Side-chain replacements in a nanobody against a SmpA / OmlA family protein

The surface this nanobody covers, on a SmpA / OmlA family protein from Planococcaceae, is a set of strands and their neighbouring loops. The strands offer aromatic and aliphatic side chains mixed with polar ones, while the loops add a phenylalanine, a proline and several acidic residues.

Target sequence: MKRILQTVLLSFLLVGCSDVYSKSDSSPILDKEFIEANAKIGQTKDEVEEIFGTEYFAGKGEFETNEVWVYDKVNDDFEYEKSIQRVPFDAIREGNVDYQLYINFVEDEAFMYLYIYRGEDGELWQYQVNPDGTTQDKKM

Starting nanobody: QLQLVESGGGLVQAGGSLRLSCTASGSFYLIGWFRQGPGKEREFVAYIIWATGRTYYADSVKGRFTISRDNAKNTLYLQMNSLKSEDTAVYYCAANDLDDPLKKVWGKGTRVTVSS

Nothing here is measured; the structures and outcomes are all computed predictions. Numbering is sequential along each chain and follows no antibody scheme. Each trial makes one replacement in the parent, meaning the best design so far.

The first trial is N96K, in the binder's CDR3, where Asn96 only grazes target Phe63. Here is the call: predicted binding is sharply up. Lys96 lies against Phe63 and forms a salt bridge with target Glu62, which loses its bridge to binder Lys104. Lysine probably suits this spot by offering a hydrocarbon stem to the ring and a positive tip to the acid. N96K is carried forward.

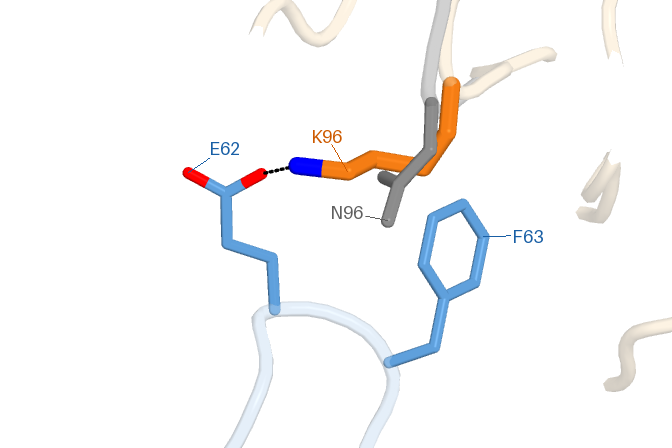
N96K beside target Glu62 and Phe63, with the old side chain gray, the new one orange and target residues blue. In every panel, a dashed line is a polar contact in that particular model; a bond that most other predictions lack is treated as absent in the text.

L98H changes a CDR3 leucine whose backbone hydrogen-bonds to target Gln128. It likely makes the nanobody a looser binder than the parent. His98 keeps that bond and both touches and hydrogen-bonds to target Asn130, but binder Asp99 loses its backbone bond to target Gln126. Accommodating the ring may disturb the loop, and Leu98 stays.

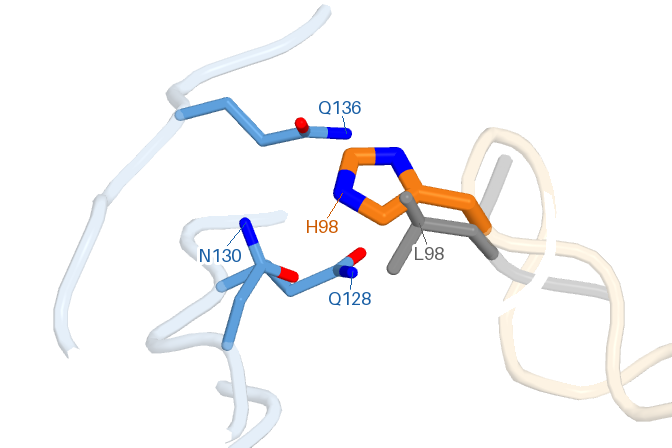
L98H with target Gln128, Asn130 and Gln136.

L30Y replaces a CDR1 leucine resting on target Phe63. The variant's predicted affinity comes out far behind the parent's. Tyr30 meets target Glu62 and Phe111 instead, while binder Phe34 loses Phe63 and binder Tyr47 loses its hydrogen bond to target Thr65. The tyrosine seems to unsettle the grip on this target loop, and it is dropped.

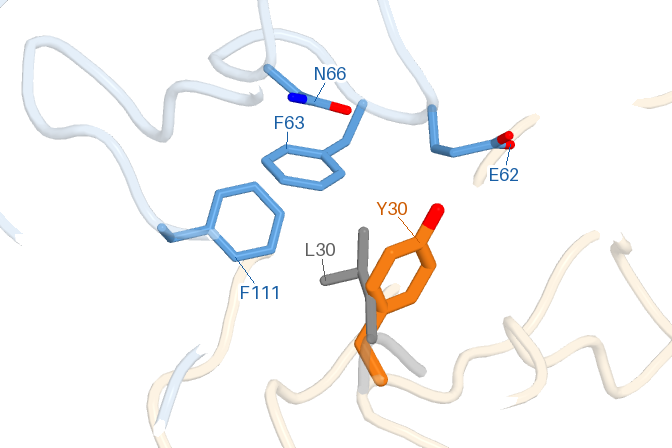
L30Y with target Glu62, Phe63, Asn66 and Phe111.

K104L alters a CDR3 lysine that touches target Glu62 and Phe63 and hydrogen-bonds to the Glu62 backbone. The prediction is that it leaves the nanobody binding more tightly. Leu104 touches both residues without the hydrogen bond, and binder Tyr47 gains a bond to the backbone of target Glu64. With binder Lys96 already pairing with Glu62, a nonpolar neighbour may serve better than a second charge. K104L joins the parent.

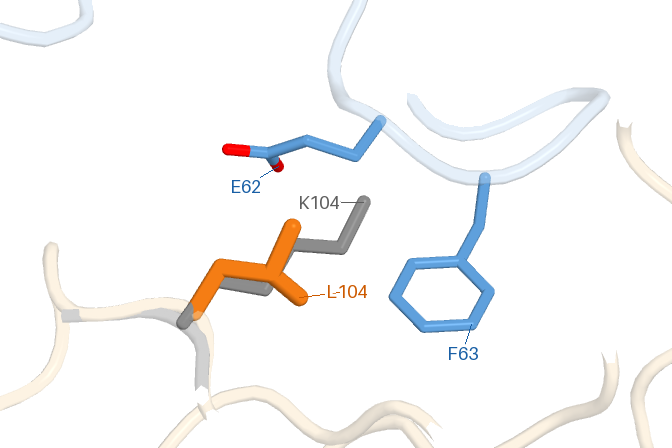
K104L with target Glu62 and Phe63.

A95N sits at the base of CDR3, where alanine scarcely reaches target Phe63. The call for A95N is that modelled binding is steeply down. Asn95 makes no more of Phe63, and binder Ile49 loses target Val106. The contacts hardly explain so large a drop, though a bigger polar group may fit poorly within the nanobody. Ala95 stays.

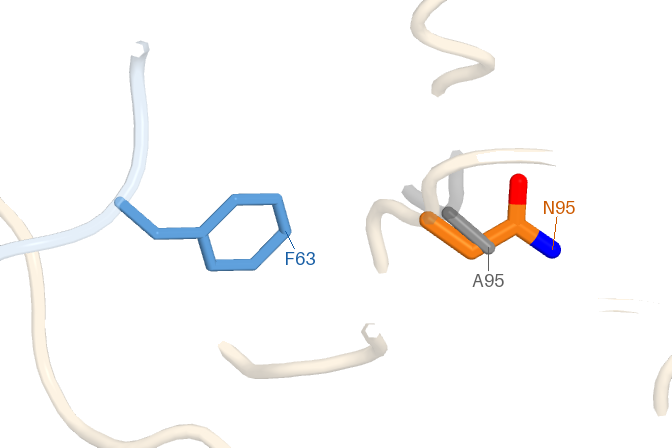
A95N with target Phe63.

K96L replaces the lysine that contacts target Phe63 and forms a salt bridge with target Glu62. A looser binder than the parent is the expected result. Leu96 still covers Phe63 but gives up Glu62, suggesting that the charge pair matters beyond the packing. Lys96 is retained.

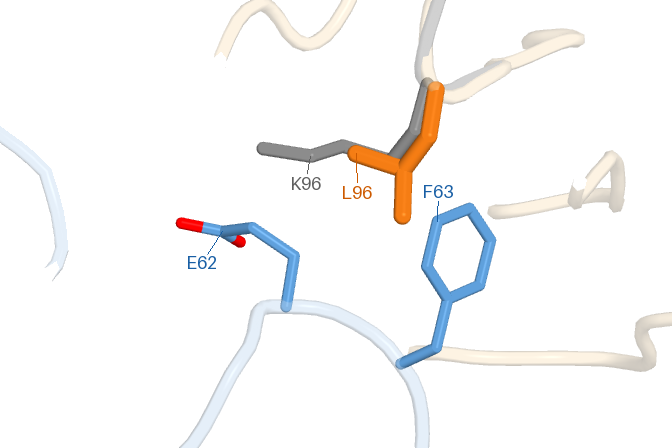
K96L with target Glu62 and Phe63.

Y29L changes the CDR1 tyrosine lying across target Phe111, Met112 and Pro131. Its computed affinity falls far behind the parent's. Leu29 reaches only Met112, so a broad ring is probably needed to span this hydrophobic patch. The parent keeps Tyr29.

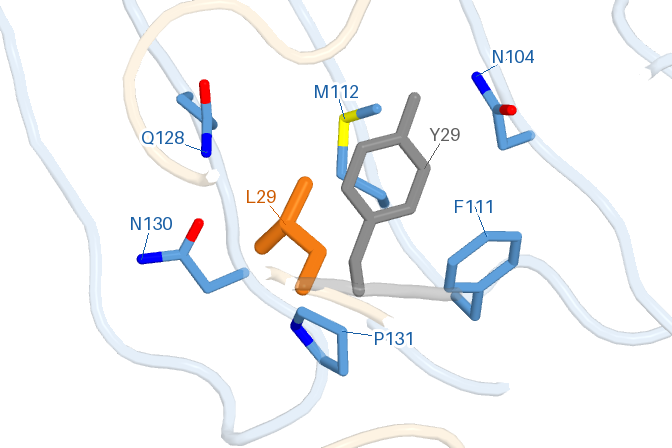
Y29L with nearby target residues, including Phe111, Met112 and Pro131.

G32L adds a side chain where the binder's glycine just brushes target Phe63. It is predicted to leave the nanobody binding less tightly. Leu32 now presses on Phe63, but binder Phe34 loses that ring and binder Leu30 loses target Phe111. The added bulk appears to displace existing packing, and Gly32 remains.

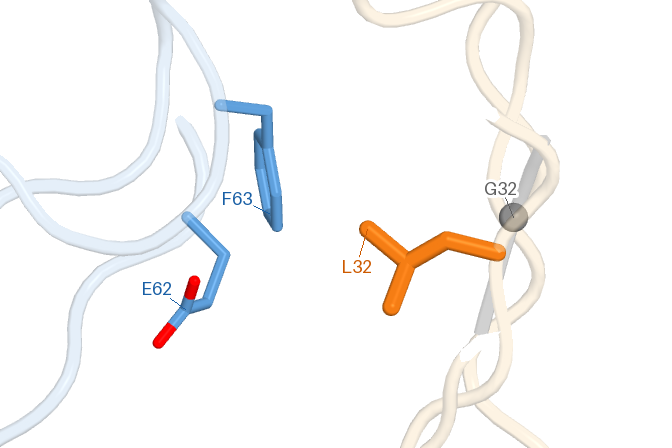
G32L with target Glu62 and Phe63.

L104R swaps the leucine resting against target Glu62 and Phe63. Here the call is that predicted binding is far down. Arg104 makes a salt bridge with Glu62 and a hydrogen bond to its backbone, yet loses Phe63, and binder Lys96 no longer packs against Glu62. As with lysine here, a second positive charge may compete for one acid. Leu104 stays.

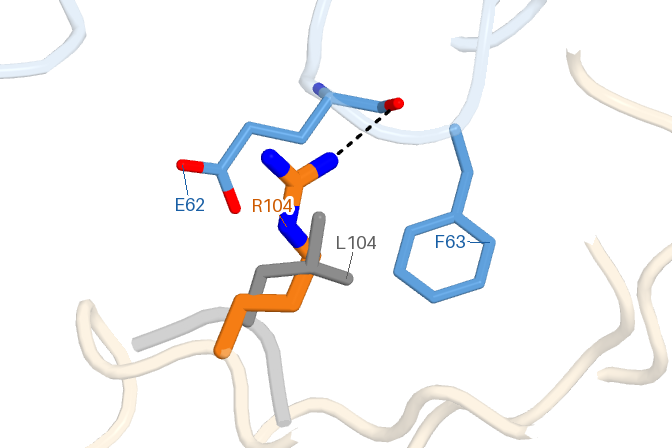
L104R with target Glu62 and Phe63.

K96V returns to the lysine engaging target Glu62 and Phe63. It likely makes a much looser binder than the parent. Val96 holds only Phe63, losing the salt bridge just as leucine does. Its short, branched shape may account for the heavier penalty, and the parent is unchanged.

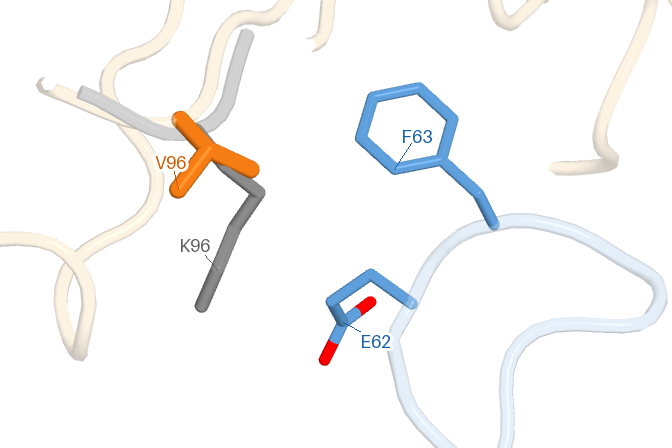
K96V with target Glu62 and Phe63.

L30W replaces a leucine that, in this parent, touches target Phe63, Asn66 and Phe111. Predicted affinity comes out about even. Trp30 keeps all three partners, whereas tyrosine loses Phe63, so preserving that contact may matter more than size. With no clear gain, Leu30 is kept.

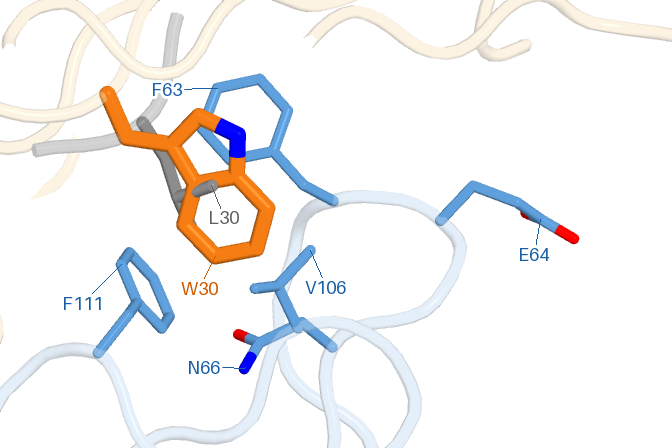
L30W with nearby target residues, including Phe63, Asn66 and Phe111.

Y56D changes a tyrosine beside the CDR2 loop that lies against target Thr65, Val106 and Glu107. The nanobody is expected to bind about as tightly as before. Asp56 touches only Thr65 but hydrogen-bonds to it, while binder Arg54 picks up Val106. These gains may offset the lost ring, and Tyr56 stays in the parent.

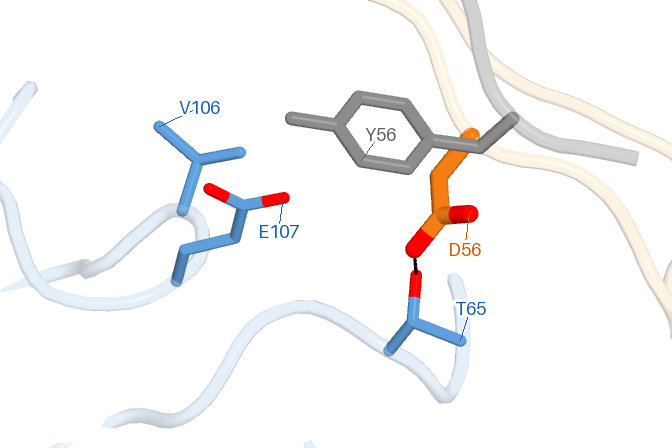
Y56D with target Thr65, Val106 and Glu107.

F28M alters a CDR1 phenylalanine with no lasting target contact. The call for F28M is that computed binding is up. Met28 has no regular partner either, but binder Tyr47 shifts from target Glu64 to Val106, and binder Ile49 from target Val106 to Pro131. The effect may be indirect, through the shape of CDR1, although the contacts do not establish a cause. F28M is carried forward.

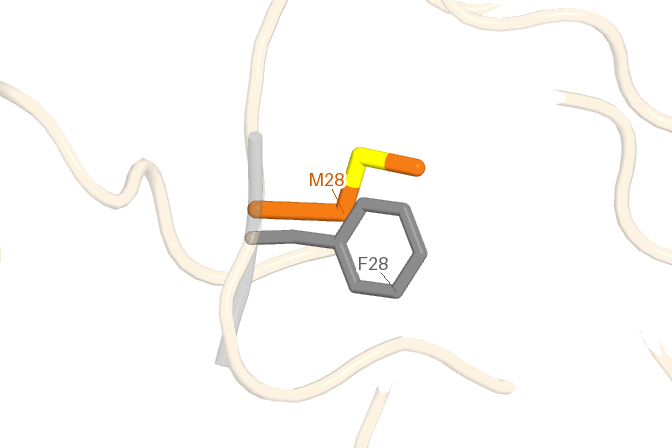
F28M, with no target residue near enough to draw.

L98S replaces the leucine whose backbone bonds to target Gln128. It likely makes the binder neither tighter nor looser. Ser98 preserves the bond, though binder Pro101 loses target Met112. This position seems to work mainly through its backbone, even if histidine shows that the side chain can interfere. Leu98 remains.

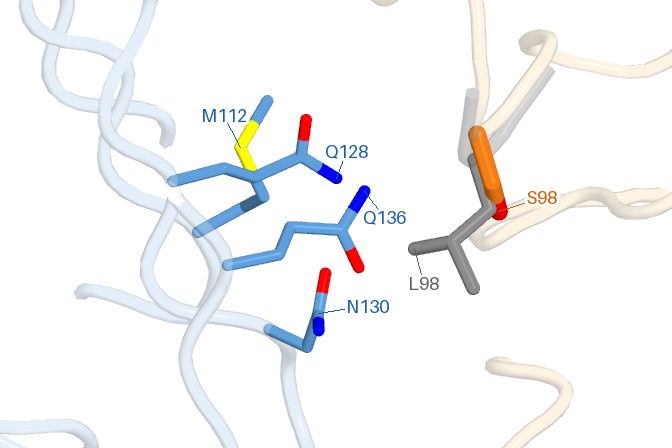
L98S with target Met112, Gln128, Asn130 and Gln136.

A51F enlarges a CDR2 alanine that touches target Asp132. Its modelled affinity comes out behind the parent's. Phe51 adds target Pro131, but binder Ile49 loses target Phe111 and binder Tyr47 loses target Val106. The ring may nudge its neighbours off their hydrophobic partners, and it is not kept.

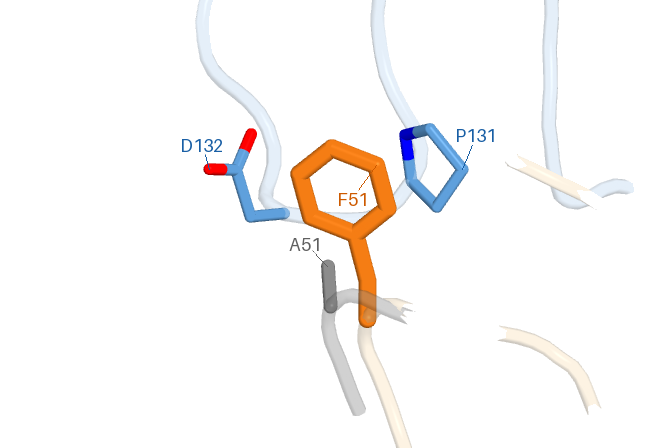
A51F with target Pro131 and Asp132.

A51T changes the same alanine next to target Asp132. The prediction leaves the nanobody binding less tightly than the parent. Thr51 gains no new partner, binder Tyr47 again loses target Val106, and binder Tyr56 loses target Glu64 and Thr65. Both larger residues do worse, which suggests limited room, and Ala51 stays.

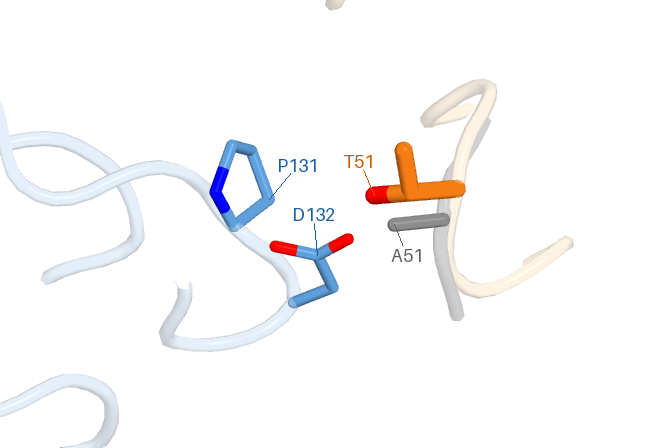
A51T with target Pro131 and Asp132.

The best design overall is F28M+N96K+K104L, predicted to bind far better than the start, with a confidently modelled interface.

Final nanobody: QLQLVESGGGLVQAGGSLRLSCTASGSMYLIGWFRQGPGKEREFVAYIIWATGRTYYADSVKGRFTISRDNAKNTLYLQMNSLKSEDTAVYYCAAKDLDDPLKLVWGKGTRVTVSS

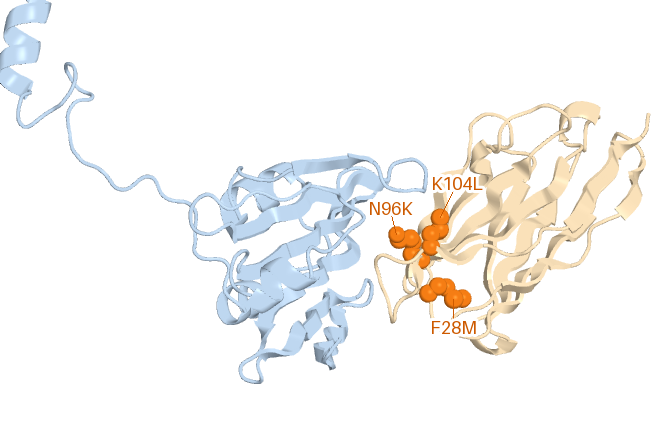
The final complex, with the target pale blue, the binder pale orange and the side chains that differ from the start as orange spheres.

For this target, the predictions favor a close fit around its Glu62 and Phe63. On the binder, that means lysine at 96 to serve both acid and ring, nonpolar leucine at 104, and leucine or tryptophan at 30 to stay on Phe63. They also favor tyrosine's broad ring at binder position 29, across target Phe111, Met112 and Pro131, and methionine over phenylalanine at binder position 28, just outside the interface. Binder positions 56 and 98 have some latitude, accepting aspartate and serine respectively.

In the binder, the predictions argue against enlarging Gly32, Ala51 or Ala95, removing the charge at 96, placing a positive charge at 104, or using tyrosine at 30 or histidine at 98. Several of those replacements add a contact of their own while neighbours lose theirs, so judge each one across the whole interface.